Target, a DUF1905 domain-containing protein from the Parcubacteria group: MKHFKVTGTIKVFQMEAAWFYIDVPLIKVPKTERRGWGSVPIMATVGKTTWRTSIFPMKKDYYFIPLKKSVRKKEDMFEGDIITISYSVAQ

Starting nanobody, numbered sequentially along its chain: QVQLVESGGGLVQAGGSLRLSCAASGITSDAFASGWYRQAPGKERELVAGILIVFGNTYYADSVKGRFTISRDNAKNTVYLQMNSLKPEDTAVYYCAALLLGEDEEIYWGQGTQVTVSS

A model of the two together, with the target as the first chain:
């Protein structure tokens, strides 16, 4: 099973509801069958928390992992923090 | 609360065209992506076309590339699926979907609209 790791800064995309995310470089996007909106389903881990999410495209060759509220609360993560997420392709 | 209202389905002869609409109401400016799935009898629901709301990227199933076009009218919060050169194999219930990434990942679905393509 292939395991991936990305380190990055927590960013926020401001709309009516803020999205928290980190960037994923193209080389770190698993080369596997894409789902719906071009996403790759993953099991992600940060600190002691593991959750299911996806790597989503934002624009050409630009990808991200969303950081849902429950994960951010468990790991005490905020915009501007530098974090490392490990992940593998999920079923 | 997000609500998705589909319209434009119906019966059409092979080679014909239909335009599906998905009007979003509620707090839909939070949507990251929208799109159309379909489910034919005896088959699993599959993606037909998707669009990233803010960024405009589009995605199509191989079976519909060149025949179907997804588009969005930002002013009306409405997503369209233009379906040209329809084939009997396109017969299915078509579902609008919206993906929200705000607090948690949530997918909202419409109730579906039937598209039937006769030979």
């Amino acid at each position: 099973m292939k395991h991936f790791k990305v380190t990055g800064t927590i960013k926020v995309f401001q709309m009516e509801a803020a999205w928290f995310y980190i960037d994923v470089p193209l080389i770190k996007v698993p080369k596997t069958e894409r789902r719906g909106w071009g996403s790759v389903p993953i099991m992600a881990t940060v600190g002691k928390t593991t959750w299911r999410t996806s790597i989503f495209p934002m624009k050409k060759d630009y990808y991200f992992i969303p950081l849902k509220k429950s994960v951010r609360k468990k790991e005490d993560m905020f915009e501007g923090d530098i974090i490392t997420i490990s992940y593998s392709v999920a079923q | 609360q997000v609500q998705l209202v589909e319209s434009g389905g119906g019966l059409v002869q092979a080679g014909g065209s239909l335009r599906l609409s998905c009007a979003a109401s509620g707090i839909t400016s939070d949507a990251f992506a929208s799109g159309w799935y379909r489910q034919a009898p005896g088959k699993e629901r599959e993606l037909v076309a998707g669009i990233l709301i803010v960024f405009g990227n589009t995605y199509y199933a191989d079976s519909v590339k060149g025949r179907f076009t997804i588009s969005r009218d930002n002013a009306k919060n409405t997503v369209y699926l233009q379906m040209n050169s329809l084939k009997p194999e396109d017969t299915a219930v078509y579902y609008c979907a919206a993906l929200l990434l705000g607090e948690d990942e949530e997918i909202y679905w419409g109730q579906g609209t039937q598209v039937t393509v006769s030979s």

The site is built largely from strands of the target, which present F13, W19, F56, P57, F64 and P66. Loops carrying E16 and W37 border it, as does a stretch containing K68, K69 and S70. All three nanobody CDRs take part. Structures and binding effects alike come from computation, not measurement. Each step is compared with the parent, the best design so far.

## Step 1: A31L + Y59F

Once A31L + Y59F is introduced, the binder is predicted to be neither tighter nor weaker. CDR1 position 31 makes no steady contact with either side chain. In CDR2, F59 rests on target W37, G38 and P57 just as tyrosine does, suggesting that the hydroxyl is dispensable. The parent is retained.

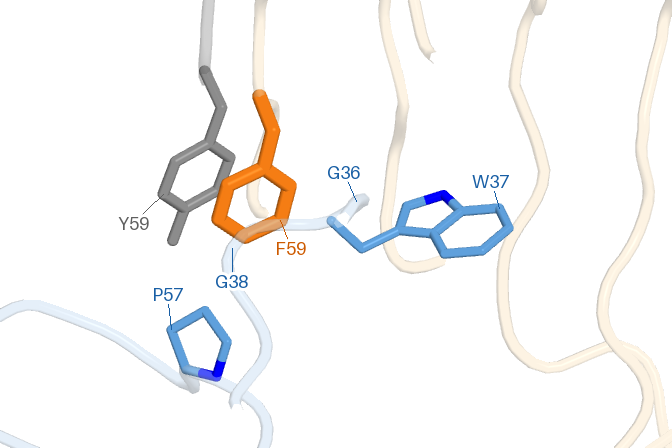
Y59F beside target G36, W37, G38 and P57, with the old side chain gray, the new one orange and target residues blue. The close-ups each come from a single predicted structure, whose polar contacts are dashed; the discussion ignores those that don't recur across predictions.

## Step 2: D104N

As far as predicted binding goes, D104N is detrimental. In CDR3, D104 only grazes target K68, K69 and S70, yet the amide variant cannot be placed reliably. Negative charge near the two lysines may matter even without close contact.

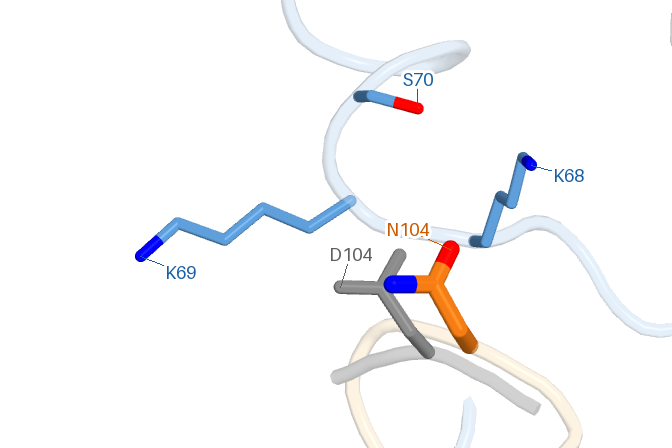
D104N laid onto the parent's pose near target K68, K69 and S70.

## Step 3: L52W

For L52W, the model expects binding to fall. The CDR2 leucine lies against target W37 and P57, where an indole is probably too bulky, though the variant's pose is too uncertain to confirm this.

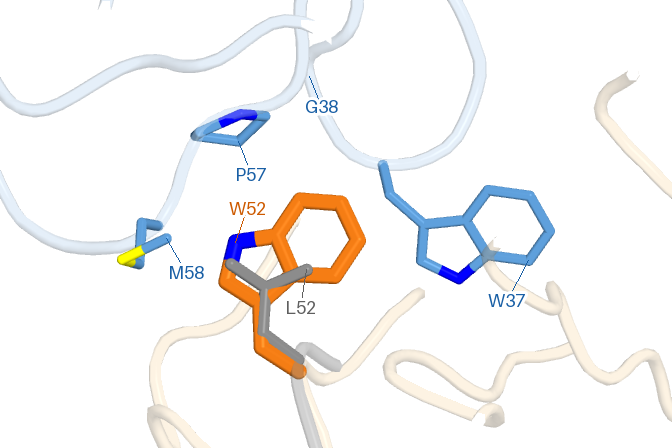
L52W laid onto the parent's pose near target W37 and P57.

## Step 4: S34T + F55P

Introduced into this binder, S34T + F55P is a predicted setback. In the parent, S34 of CDR1 makes a backbone hydrogen bond to target W37, and F55 of CDR2 covers target F13 and M58. Proline removes an aromatic ring and constrains the loop, but with two mutations and no dependable pose, the cause stays open.

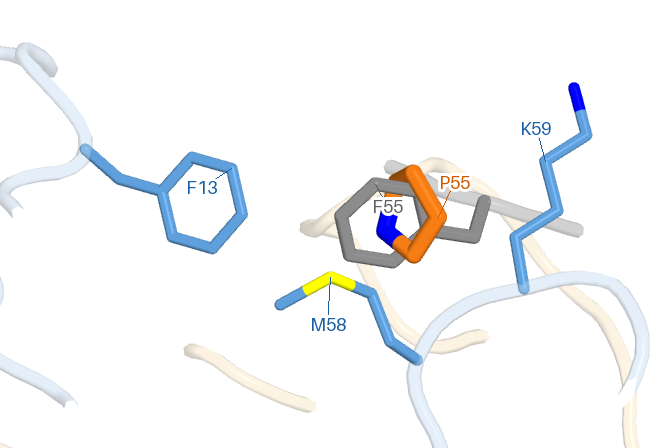
F55P near target F13, M58 and K59.

## Step 5: S29D

Once the S29D variant is adopted, the binder is expected to bind more loosely. S29 in CDR1 sits against target E16, so aspartate would bring like charges together. Repulsion is plausible, although no reliable pose emerges.

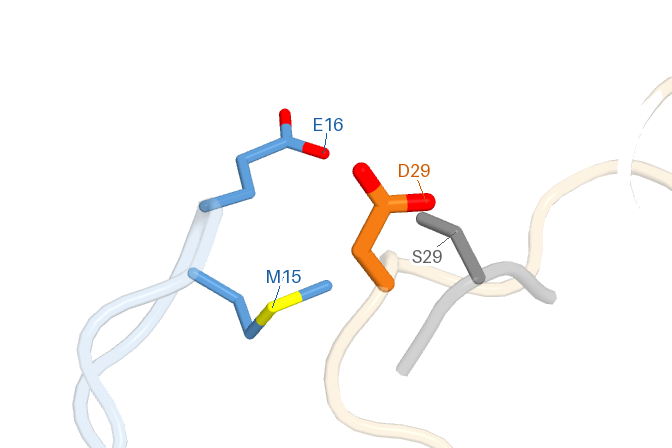
S29D near target M15 and E16.

## Step 6: D104L

What is modeled here is D104L, and it appears to impair binding. The pose is again uncertain. Leucine, like asparagine, removes the charge beside target K68 and K69, which strengthens the case for an acid.

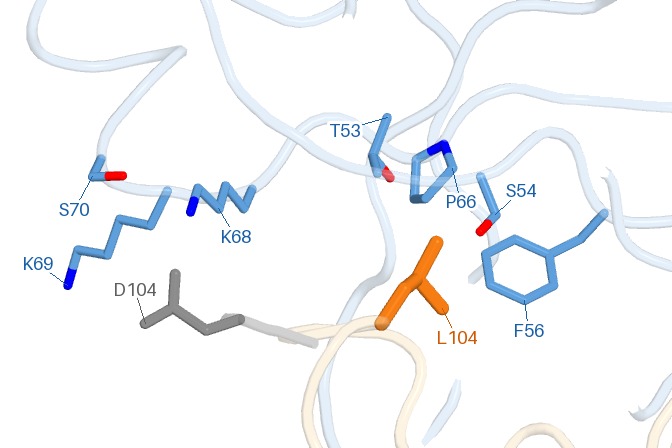
D104L laid onto the parent's pose near target K68, K69 and S70.

## Step 7: G50D

Once G50D is introduced, the binder becomes much tighter in the prediction. The CDR2 glycine hardly reaches target W37, whereas aspartate both packs against it and hydrogen-bonds to its backbone. Binder I107 also meets W37, while binder Y37, L47 and Y59 lose their contacts with target W37, G36 and G38, respectively. Anchoring the loop's backbone seems to outweigh those losses. This variant becomes the parent.

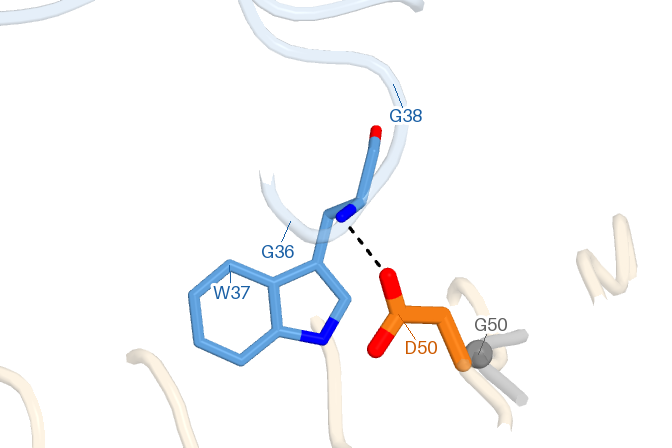
G50D beside target G36, W37 and G38.

## Step 8: D30S

As far as computed binding goes, D30S is neutral. In CDR1, D30 merely brushes target M15, while serine hydrogen-bonds to target E16. The new bond brings no clear gain, perhaps because water serves these groups equally well. The parent stays.

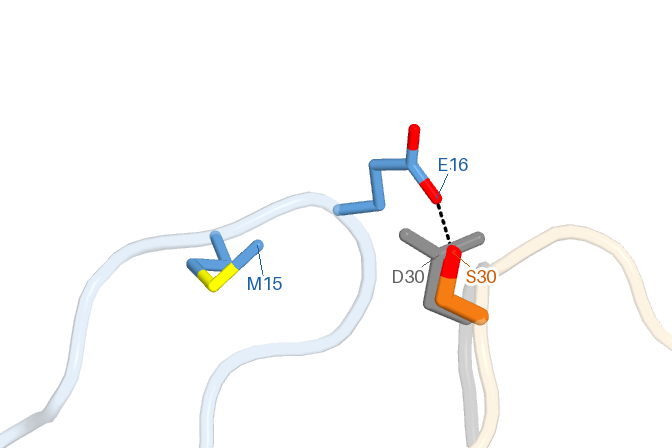
D30S beside target M15 and E16.

## Step 9: S34D + E103A

For S34D + E103A, the model expects binding to fall sharply. D34 keeps the backbone hydrogen bond to target W37. In CDR3, A103 keeps the backbone pairing with target K69 but loses the salt bridge. That loss may contribute, as may placing a second acid near the W37 loop alongside binder D50. The two effects cannot be separated.

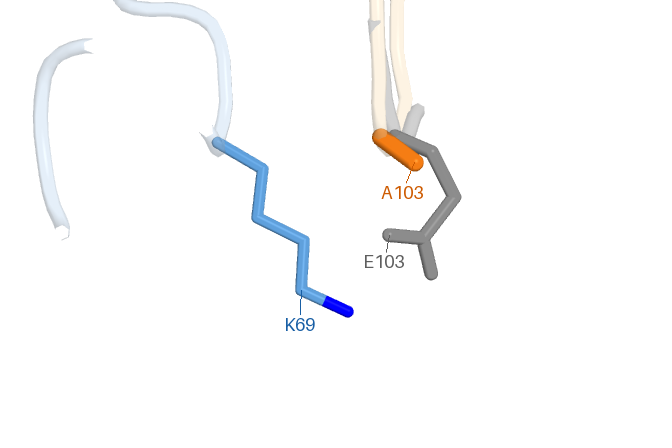
E103A beside target K69.

## Step 10: L52N

Introduced into this binder, L52N is a setback for predicted binding. Asparagine gives up leucine's packing on target W37 and only skims target P57. Together with the tryptophan result, this suggests a space suited to a medium-sized hydrophobic group.

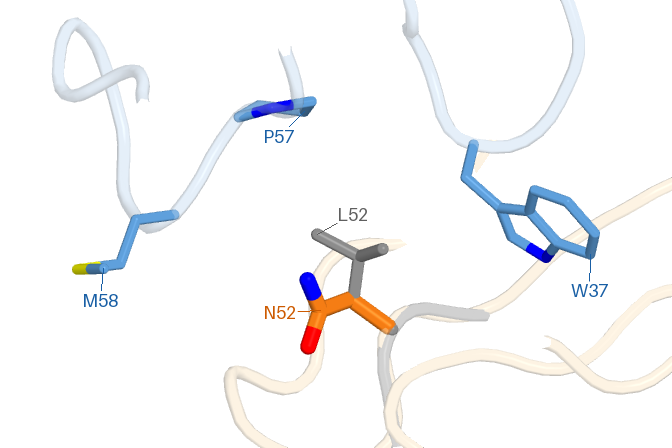
L52N beside target W37, P57 and M58.

## Step 11: S34M + E103N

Once the S34M + E103N variant is adopted, the binder is predicted to bind more tightly. M34 loses the hydrogen bond to target W37 and makes only glancing contact. N103 preserves the backbone pairing with target K69 without the salt bridge, and binder Y59 regains target G38.

These contacts do not readily explain the gain, and neither mutation can be credited alone. The salt bridge is evidently not essential, so its loss is unlikely to be the whole explanation for step 9. Both mutations are carried forward.

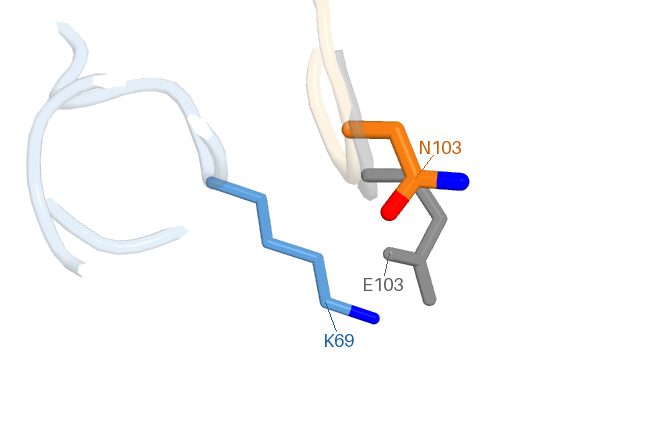
E103N beside target K69.

## Step 12: L101F

What is modeled in this case is L101F, and it appears to impair binding severely. The CDR3 leucine nestles among target W19, F56, F64 and P66. Phenylalanine touches the same residues, but binder D104 loses its packing on target K68. The larger, flat ring may fit poorly and displace the loop.

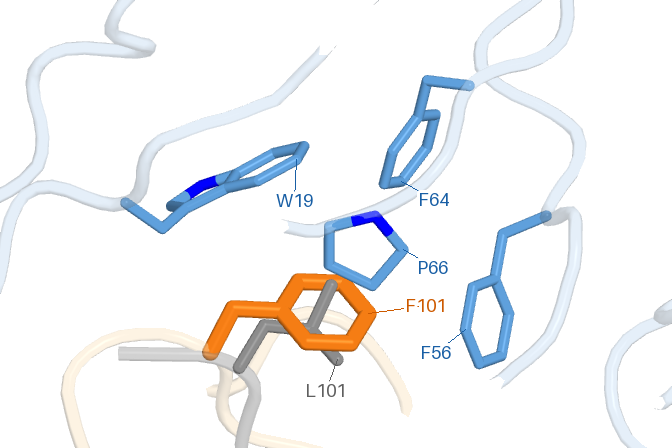
L101F among target W19, F56, F64 and P66.

## Step 13: G102S

Once G102S is introduced, the binder is expected to be tighter. The CDR3 glycine makes only faint contact with target A17, A18 and W19. Serine settles against A17, and binder E105 gains contact with target K68. A small side chain may fill a gap while steadying the loop. This variant is the new parent.

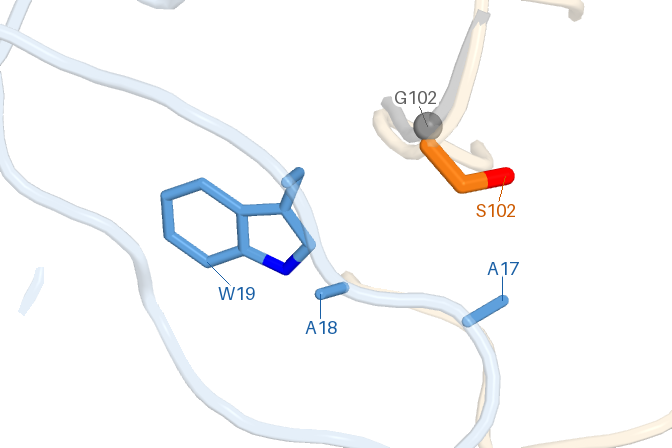
G102S beside target A17, A18 and W19.

## Step 14: F32Y

As far as modeled binding goes, F32Y is neutral. The CDR1 ring stays against target W19, F56 and F64, and the tyrosine adds a hydrogen bond to the backbone of target P57. That bond may only repay the cost of taking the hydroxyl out of water. F32 is kept.

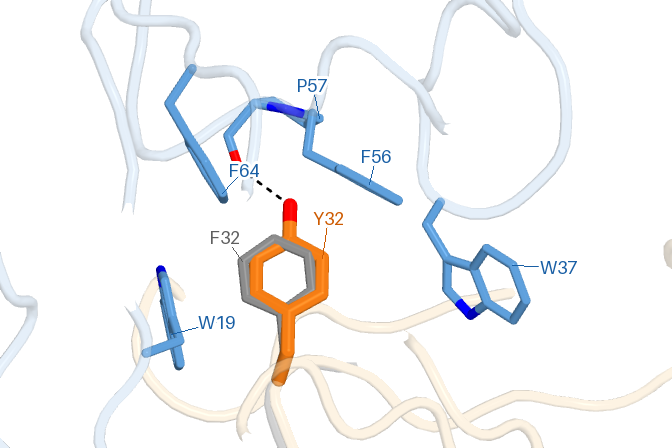
F32Y beside target W19, F56, P57 and F64.

## Step 15: L101W

For L101W, the model expects binding to fall steeply, and it finds no trustworthy pose. Both aromatic replacements thus fare badly, which suggests that the pocket formed by target W19, F56, F64 and P66 has little room beyond leucine.

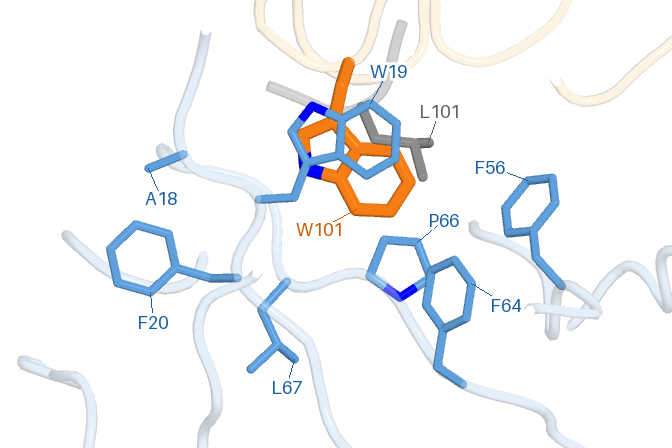
L101W near target W19, F56, F64 and P66.

## Step 16: D104E

Introduced into this binder, D104E is a neutral change for predicted binding. In the current parent, D104 lies against target K68 and hydrogen-bonds to S70 and to the backbones of K69 and S70. Glutamate keeps most of this, dropping the K69 bond and adding packing on S70. Its tolerance fits a preference for negative charge, although the uncharged replacements were tried in an earlier parent. D104 remains.

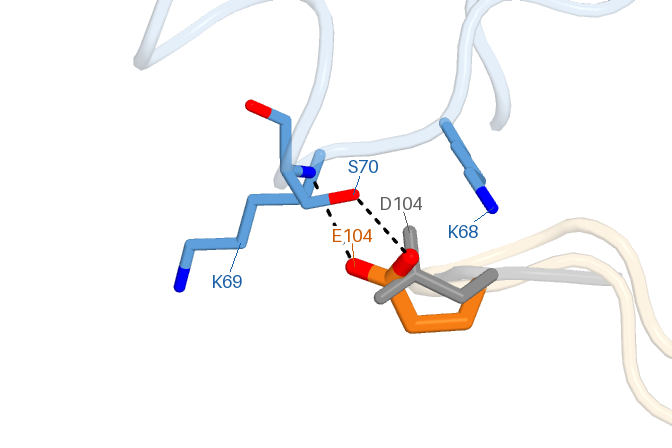
D104E beside target K68, K69 and S70.

## Step 17: A33R

Once the A33R variant is adopted, the binder is predicted to bind far more loosely. The CDR1 alanine sits directly against target W37. A long, charged side chain probably cannot fit there, though the variant yields no reliable pose to inspect.

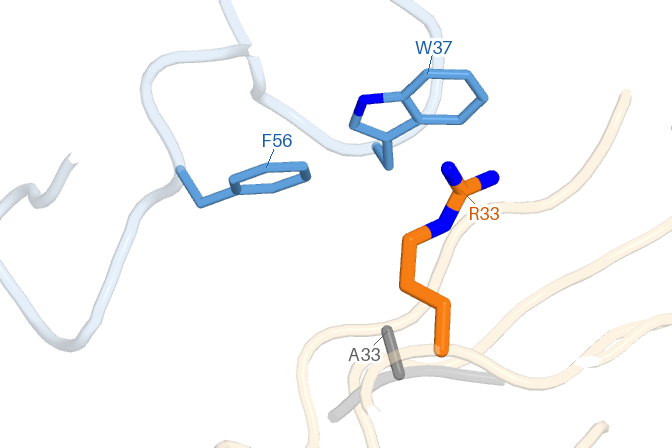
A33R near target W37 and F56.

## What the target favors

The best design, from step 13, carries S34M + G50D + G102S + E103N. It has a confidently modeled interface and is predicted to bind far better than the start.

Final sequence: QVQLVESGGGLVQAGGSLRLSCAASGITSDAFAMGWYRQAPGKERELVADILIVFGNTYYADSVKGRFTISRDNAKNTVYLQMNSLKPEDTAVYYCAALLLSNDEEIYWGQGTQVTVSS

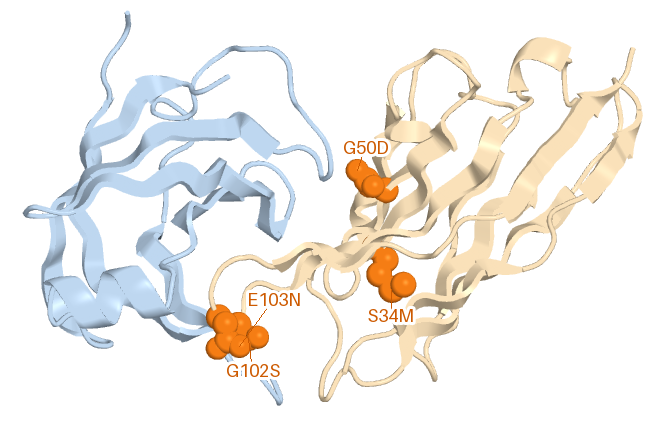
The final complex, with the target pale blue, the binder pale orange and side chains that differ from the start shown as orange spheres.

The predictions favor a closely fitted hydrophobic center. Binder F32 and L101 cover target W19, F56 and F64, with tyrosine tolerated at 32 and leucine preferred to aromatics at 101. Binder V54 and F55 meet target F13, and L52 rests on target P57, where leucine outperforms both tryptophan and asparagine. Around target W37, the binder offers a small A33, packing from Y59 and L99, and D50, whose backbone-binding side chain accompanies the largest predicted gain.

Along CDR3, the predictions favor serine over glycine at 102 and an acid at 104, facing target K68 to S70. Position 103 pairs with target K69 through its backbone and need not be charged, while binder E105 hydrogen-bonds to target T53. Asparagine at 103 is supported only together with methionine at 34.

The predictions argue against extra bulk at binder positions 33, 52 and 101, an acid at 29 beside target E16, and loss of charge at 104. An added hydrogen bond, as at 30 or 32, does not by itself promise tighter binding.